# Substitutions in a minibinder against a Bacteroidota histidine kinase

The target was a histidine kinase from Bacteroidota, possibly a single domain of it.

Target sequence: MFNNYDFSGKKILIAEDERTNYLFLEALLKRTNAELIWAETGKSALEAVQKDASIDLILMDIKMPEMNGYEATHEIKKLRPNLPIIAQTAYALAGEKEKILGAGCDDYLSKPIMGKVLLEKIDHYINKK

Starting minibinder sequence: SKRAEFDRFRRRSRRELGEEGDDALRIMEQFFISLVLGDNDEEITEQDLVEFFNDILERLGLPKSRFRRVVDSFARLIIRLRQ

A model of the two together, with the target as the first chain:
């Protein structure tokens, strides 16, 4: 089995502009029973949070067109300060971790995404209130 | 190397599938990185991989019959490289 986690009744917003990256994440999360919402931009991620108070966790790609992940994180945390946001980031320059956490993200995942690490981090945050 | 074996699989599969296969092969590379190169000890079968990729092909709007050989070959490759 790909995973042992059960996220039934949980709703995860995935902010990702590339369809194949989204489908990869969807495949990793499918057997957890989480409900998945796809937002293709930082703006649409913010709009989804504004319209749906039941979102339990966000996977946020930092590099997206229009409104980037830092801007989206900042705005989302104004509305829902306790909503967990896990950043997705490329292997990056020193200091990117500090920027991610400084923007309000609760944690981060380095690309390429490791399925075990993804699920462990989601599990850690998704039941927080 | 394990990367070289995946790269040979990708080249063969790209020749067989053409451009229509590019998205599927990109996703297969993500799985290869996660399941073979990553520190992943999750128990996974060939059938699990085939089922995941059949669902992905449906989501991409791609014909399962045309991709069947490539998906089966990918699943066997991943299981072999994880050993």
């Amino acid at each position: 089995m790909f995973n042992n986690y059960d996220f039934s009744g949980k709703k995860i917003l995935i902010a990702e502009d590339e369809r194949t990256n989204y489908l990869f994440l969807e495949a990793l999360l499918k057997r957890t029973n989480a409900e998945l919402i796809w937002a293709e931009t930082g703006k649409s991620a913010l709009e989804a949070v504004q319209k749906d108070a039941s979102i339990d966790l966000i996977l946020m790609d930092i590099k997206m067109p229009e409104m980037n992940g830092y801007e989206a994180t900042h705005e989302i945390k104004k509305l829902r300060p306790n909503l967990p946001i896990i950043a997705q980031t490329a292997y990056a320059l020193a200091g990117e971790k500090e920027k991610i956490l400084g923007a309000g993200c609760d944690d981060y995942l380095s690309k390429p995404i490791m399925g075990k690490v993804l699920l462990e981090k989601i599990d850690h945050y998704i039941n927080k209130k | 190397s394990k990367r070289a074996e995946f790269d040979r699989f990708r080249r063969r599969s790209r020749r067989e599938l053409g451009e229509e296969g590019d998205d599927a092969l990109r996703i297969m590379e993500q799985f290869f990185i996660s399941l073979v190169l990553g520190d992943n000890d999750e128990e996974i079968t060939e059938q699990d991989l085939v089922e995941f990729f059949n669902d992905i092909l449906e989501r991409l709007g791609l014909p399962k019959s045309r991709f069947r050989r490539v998906v089966d070959s990918f699943a066997r490759l991943i299981i072999r490289l994880r050993q």

All structures and outcomes described here were predicted by a model, and none was measured experimentally.

(1) The first round tested I27→Y in helix 2 of the binder, where the isoleucine rested against target T20 and L23. The predicted effect was strongly negative, and the starting design remained the parent, the best design so far. The variant could not be placed reliably on the target, so its contacts were unknown. A bulky phenol ring may have been too large for a site suited to a branched aliphatic chain.

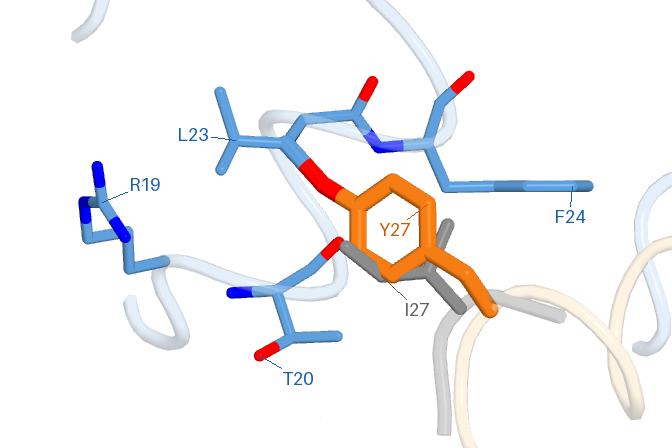
Binder substitution I27→Y, with the old side chain in gray, the new one in orange and target R19, T20, L23 and F24 in blue. In every panel, a dashed line is a polar contact in that particular model; a bond that most other predictions lack is treated as absent in the text.

(2) L60→N replaced a helix 3 leucine that lay against target L23. The variant was inferior by the score and was set aside. Its binding geometry was uncertain, but a polar amide would plausibly make a poor partner for the target leucine, since burying an amide without hydrogen bonds is costly.

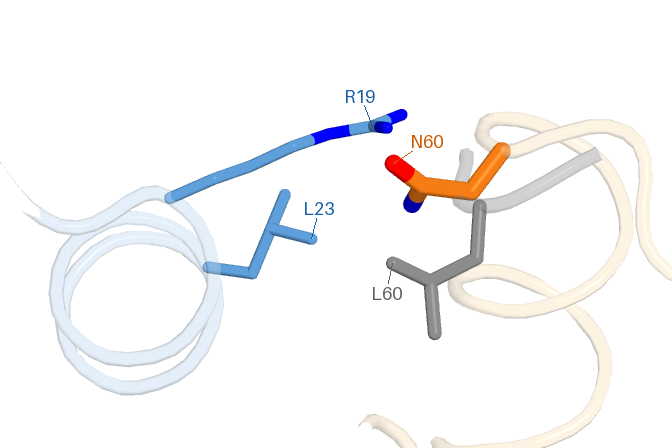
L60→N near target R19 and L23, with the variant overlaid on the parent's pose.

(3) Binder F52, in helix 3, contacted target F2 and R31, and F52→Y added a hydroxyl to its ring. The predicted effect was neutral, so phenylalanine stayed. The tyrosine kept R31 but lost F2, while binder S34 gained contact with target F24. These small shifts may have offset one another.

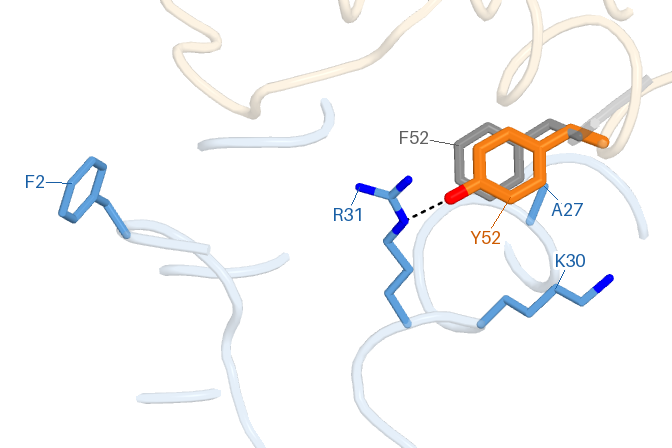
F52→Y among target F2, A27, K30 and R31.

(4) F31→Y made the same chemical change in helix 2, at a ring that met target F2, F24 and A27. A large predicted loss followed, and the parent was retained. No dependable complex emerged. Because the original partners were all nonpolar, the hydroxyl may have been forced into a space with neither room nor a hydrogen-bonding partner for it.

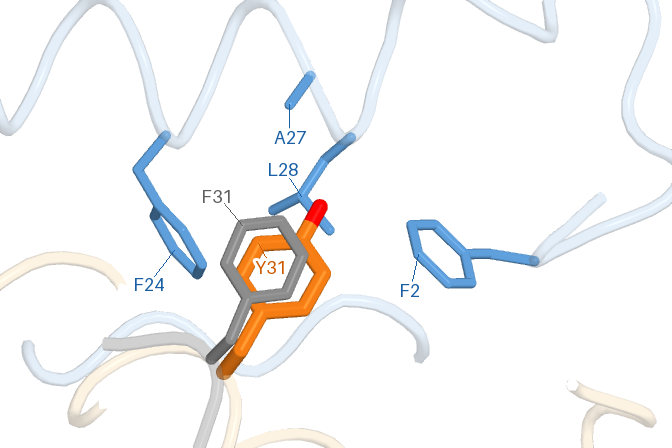
F31→Y beside target F2, F24, A27 and L28.

(5) I56→M altered a helix 3 residue that only grazed target A27. The substitution was predicted to impair binding and was dropped. The variant's placement was uncertain, and so slight an original contact did not explain the loss. Isoleucine may have helped to hold the binder's own helices together.

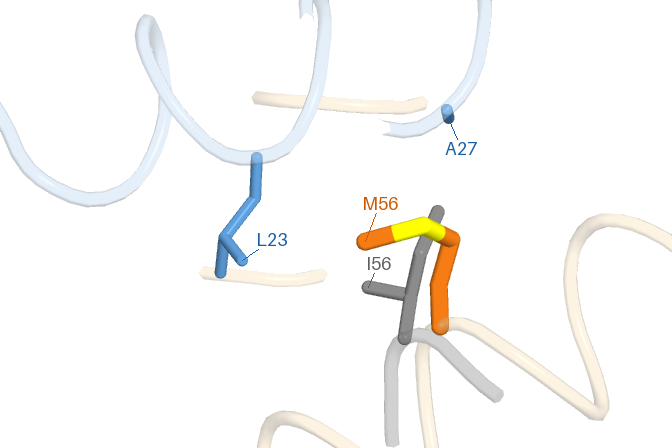
I56→M with target L23 and A27.

(6) R59→L removed a helix 3 arginine that formed a salt bridge with target E26, leaned on L23 and made a backbone hydrogen bond to R19. The predicted effect was negative, leaving the parent in place. The model settled on no trustworthy arrangement. Leucine could in principle have matched the nonpolar L23 but could not pair with E26, which suggested that the charge mattered.

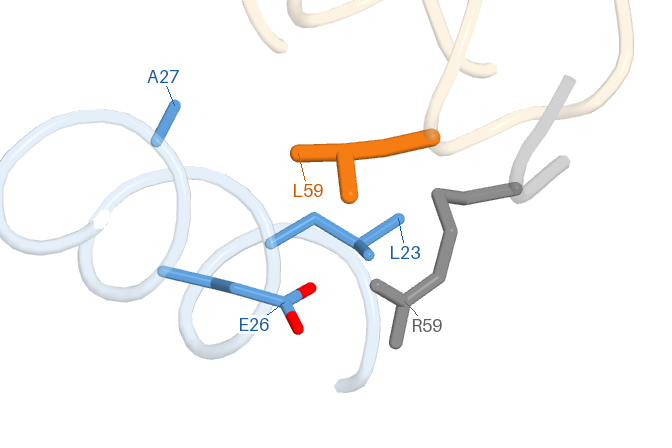
R59→L near target L23, E26 and A27.

(7) In a binder loop, I44→W enlarged a side chain that touched target F2. Neither a gain nor a loss was predicted, and the substitution was not kept. The tryptophan lay against target R31 instead. Binder F31 and L35 also left target F2, and binder E42 lost its hydrogen bond to the backbone of target N3. Meanwhile, binder E43 reached target F2, binder S34 met target F24, and binder R59 approached the like-charged target K30. The region around the target's N-terminus appeared able to rearrange at little net cost.

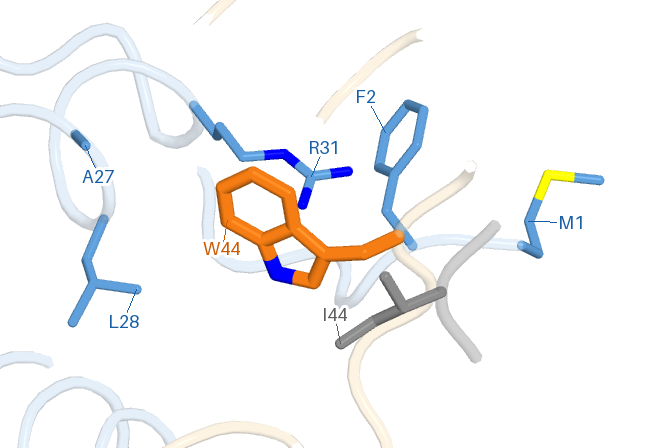
I44→W with target M1, F2, A27, L28 and R31.

(8) R59→W put an indole in place of the arginine that engaged target R19, L23 and E26. By the score, this variant was far inferior, and it was discarded. Its contacts could not be assigned with confidence. The loss of the salt bridge was probably compounded by the difficulty of fitting a broad, rigid ring where a flexible chain had been.

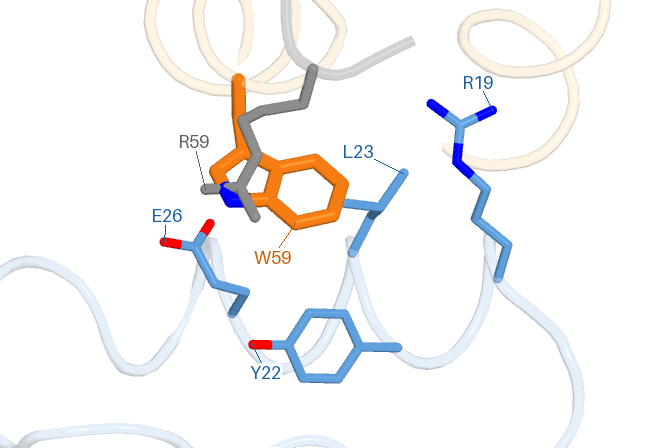
R59→W beside target R19, Y22, L23 and E26.

(9) Q30→L changed a helix 2 glutamine that hydrogen-bonded to target N21 and lay against F24. The result was a large predicted gain, and the variant became the parent. Leucine kept the contact with F24 and gave up the hydrogen bond. A hydrophobic side chain probably suited the aromatic ring better, whereas the amide's bond to N21 may have done little to repay its removal from water.

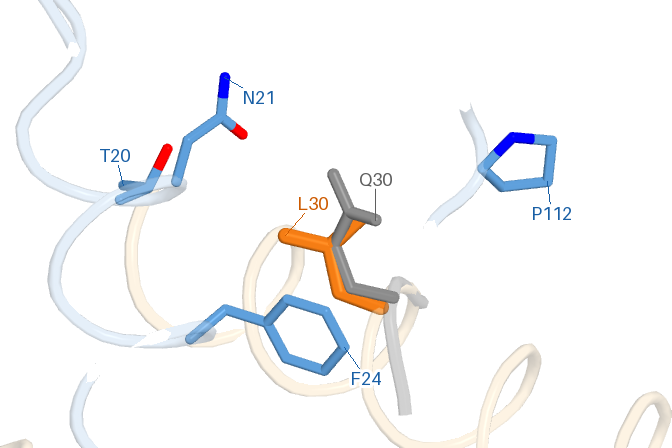
Q30→L among target T20, N21, F24 and P112.

(10) On the new parent, R59→Y exchanged the arginine contacting target R19, L23 and E26 for a neutral aromatic residue. It was predicted to impair binding severely and was not carried forward. Tyrosine still touched L23, but the salt bridge and backbone hydrogen bond were gone. Elsewhere, binder R26 gained contact with target T20, and binder E42 lost contact with target M1. Packing against L23 was apparently no replacement for the polar interactions.

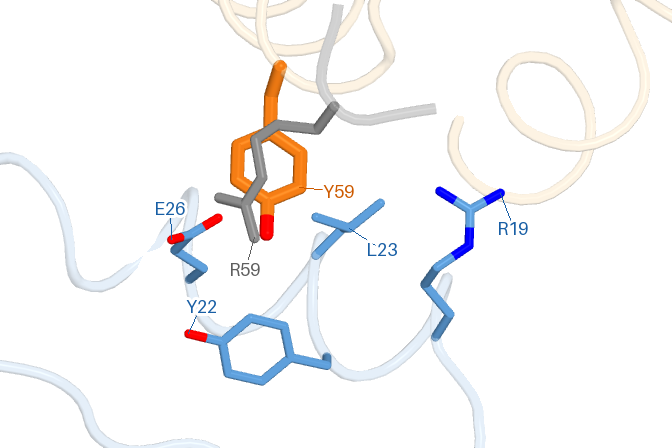
R59→Y with target R19, Y22, L23 and E26.

(11) L60→Y introduced a ring at the helix 3 leucine adjoining target L23. The predicted effect was strongly negative, so leucine was retained. Tyrosine preserved the L23 contact, while binder R26 met target T20 and binder R59 came close to the positively charged target K30. The larger residue may have shifted this end of the helix unfavorably, although the contacts alone hardly accounted for so large a loss.

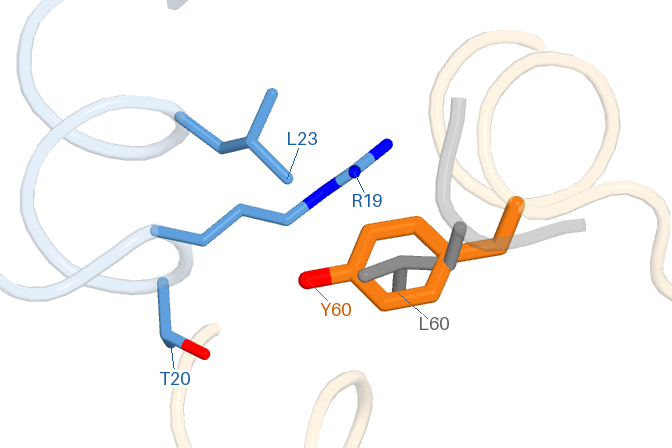
L60→Y near target R19, T20 and L23.

(12) R59→K replaced the guanidinium group with an amine at the residue that paired with target E26 and also contacted R19 and L23. This variant was superior by the score and became the parent, carrying Q30→L + R59→K. Lysine reproduced the salt bridge, the packing and the backbone hydrogen bond. Together with the losses for leucine, tryptophan and tyrosine, this pointed to a need for a flexible, positive side chain. The contacts did not reveal why lysine outranked arginine.

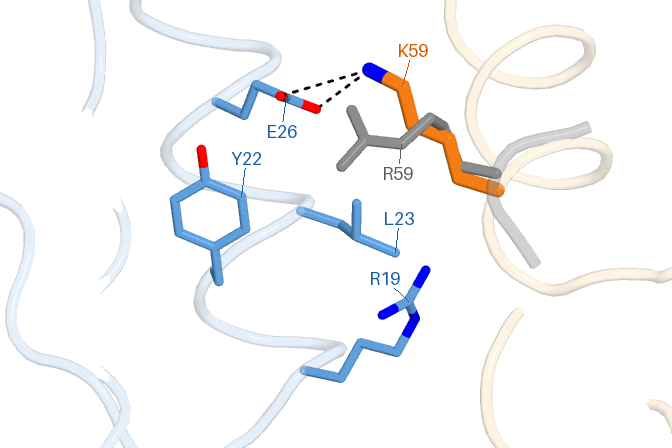
R59→K beside target R19, Y22, L23 and E26.

(13) F52→I shrank a helix 3 side chain that, in the current parent, lay along target K30 and R31. The substitution was predicted to improve binding and was adopted. Isoleucine only brushed target A27; binder K59 gained packing against target E26, and binder S34 lost contact with target F24. Since tyrosine had made no difference here, the benefit may have come from removing aromatic bulk and letting helix 3 settle more comfortably.

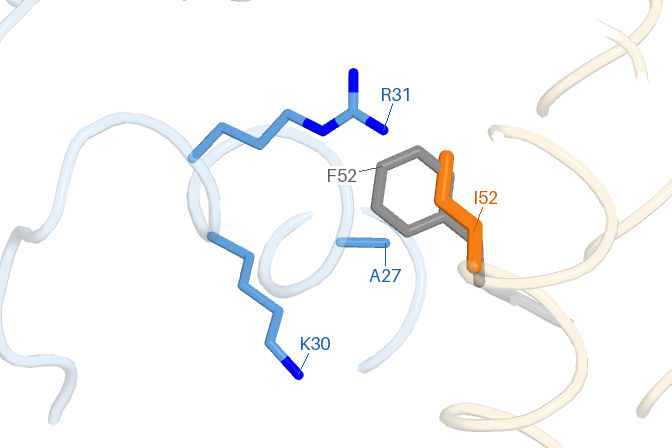
F52→I with target A27, K30 and R31.

(14) D55→N neutralized a helix 3 aspartate that formed a salt bridge with target K30 but also sat near the negative E26. The variant was level with the parent by the score, and aspartate stayed. Asparagine made no persistent contact with the target. An attraction and a repulsion had been removed together, and they probably came close to cancelling.

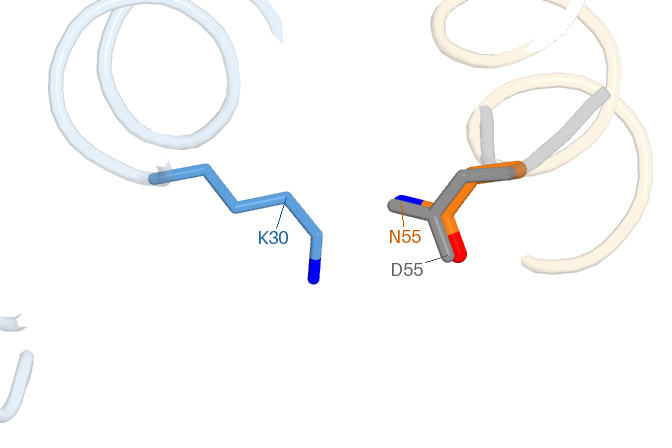
D55→N near target K30.

(15) E42→D shortened an acidic loop residue that by then made only glancing contact with target M1, F2 and N3. The predicted effect was negligible, and the parent was unchanged. Aspartate rested against M1. Side-chain length seemed to matter little at this loosely engaged edge of the interface.

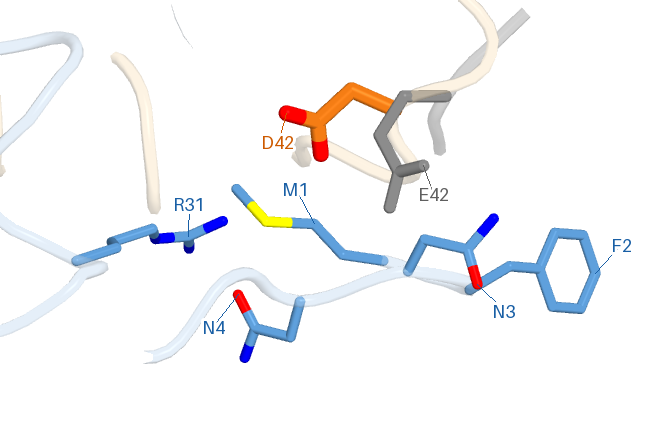
E42→D among target M1, F2, N3, N4 and R31.

(16) Binder L60 now touched both R19 and L23 of the target, and L60→W gave it a much larger side chain. The predicted loss was large, and the variant was rejected. Tryptophan contacted R19, T20 and L23, and binder E42 gained hydrogen bonds to the backbone of target F2 and N3, but binder K59 lost its packing against target L23 and E26. The ring may have crowded its neighbor out of position. With asparagine and tyrosine also disfavored, the site appeared to call for a nonpolar residue of moderate size.

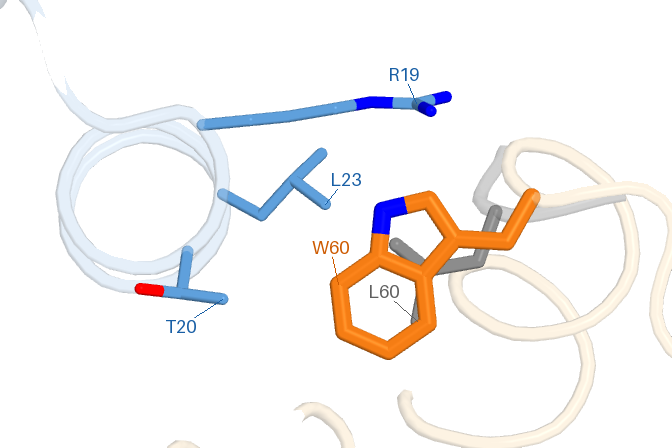
L60→W beside target R19, T20 and L23.

(17) S73→A removed a hydroxyl from helix 4, at a serine with no lasting target contact. Predicted binding was essentially unchanged, and serine was kept. Alanine likewise stayed clear of the target, and any benefit from its greater helix propensity was apparently too small to register.

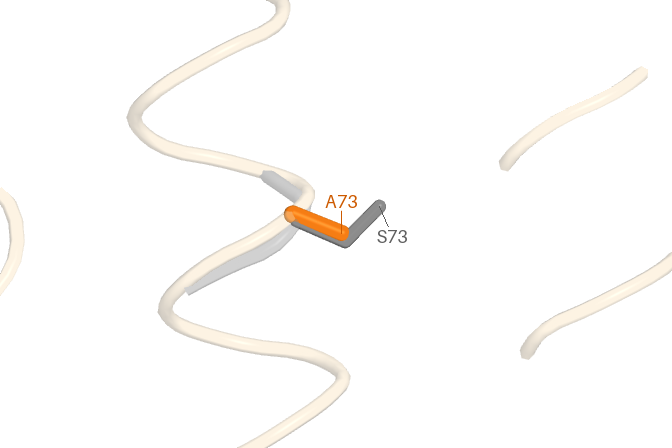
S73→A, with no target residue near enough to be drawn.

(18) L30→Y placed an aromatic ring at the helix 2 leucine that faced target F24. The variant was neither superior nor inferior by the score, so leucine remained. Tyrosine packed against target T20, N21 and F24 and hydrogen-bonded to N21, yet this wider reach brought no predicted gain. Leucine and tyrosine both offered F24 more nonpolar surface than glutamine had, which was probably what counted.

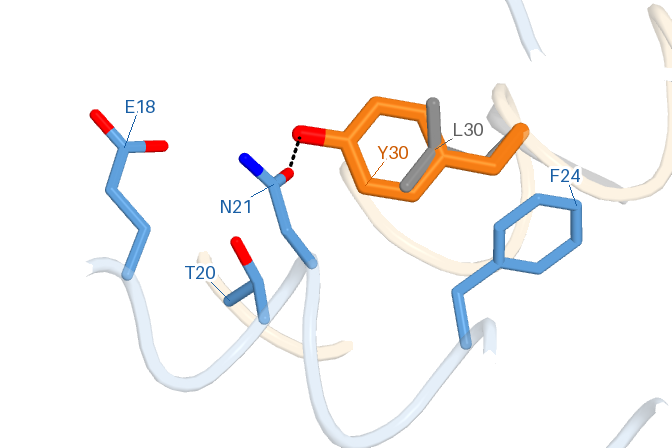
L30→Y with target E18, T20, N21 and F24.

The best design overall carried Q30→L + F52→I + R59→K. It was far superior to the starting design by the score, and its interface was modelled with confidence.

Final sequence: SKRAEFDRFRRRSRRELGEEGDDALRIMELFFISLVLGDNDEEITEQDLVEIFNDILEKLGLPKSRFRRVVDSFARLIIRLRQ

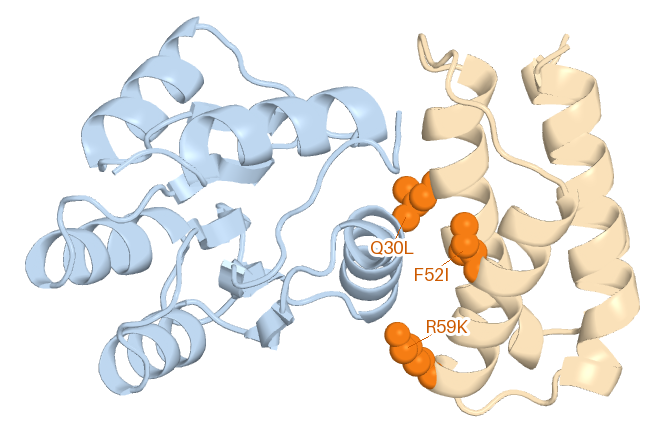
The whole final complex, with the target in pale blue, the binder in pale orange and the side chains that differ from the start as orange spheres.

Taken together, the predictions favored a binder whose helix 2 presented a closely fitted hydrophobic face to target T20, L23, F24 and A27. On the binder, this meant isoleucine at position 27, phenylalanine at 31, and leucine or tyrosine rather than glutamine at 30. In the final model, binder I33 extended this face to target P112 and M114, binder L35 met target F2, and binder S34 hydrogen-bonded to the backbone of target G115, although none of these was varied.

On helix 3, the predictions favored a flexible positive residue at 59, preferably lysine, to pair with target E26, along with leucine at 60 against target R19 and L23. Isoleucine was preferred to an aromatic ring at 52 and to methionine at 56. Binder positions 42, 44, 55 and 73 tolerated the substitution tried at each. The changes to avoid, according to the predictions, were tyrosine at 27 or 31, an uncharged residue at 59, and either a small polar side chain or a large ring at 60, even when that ring touched more of the target.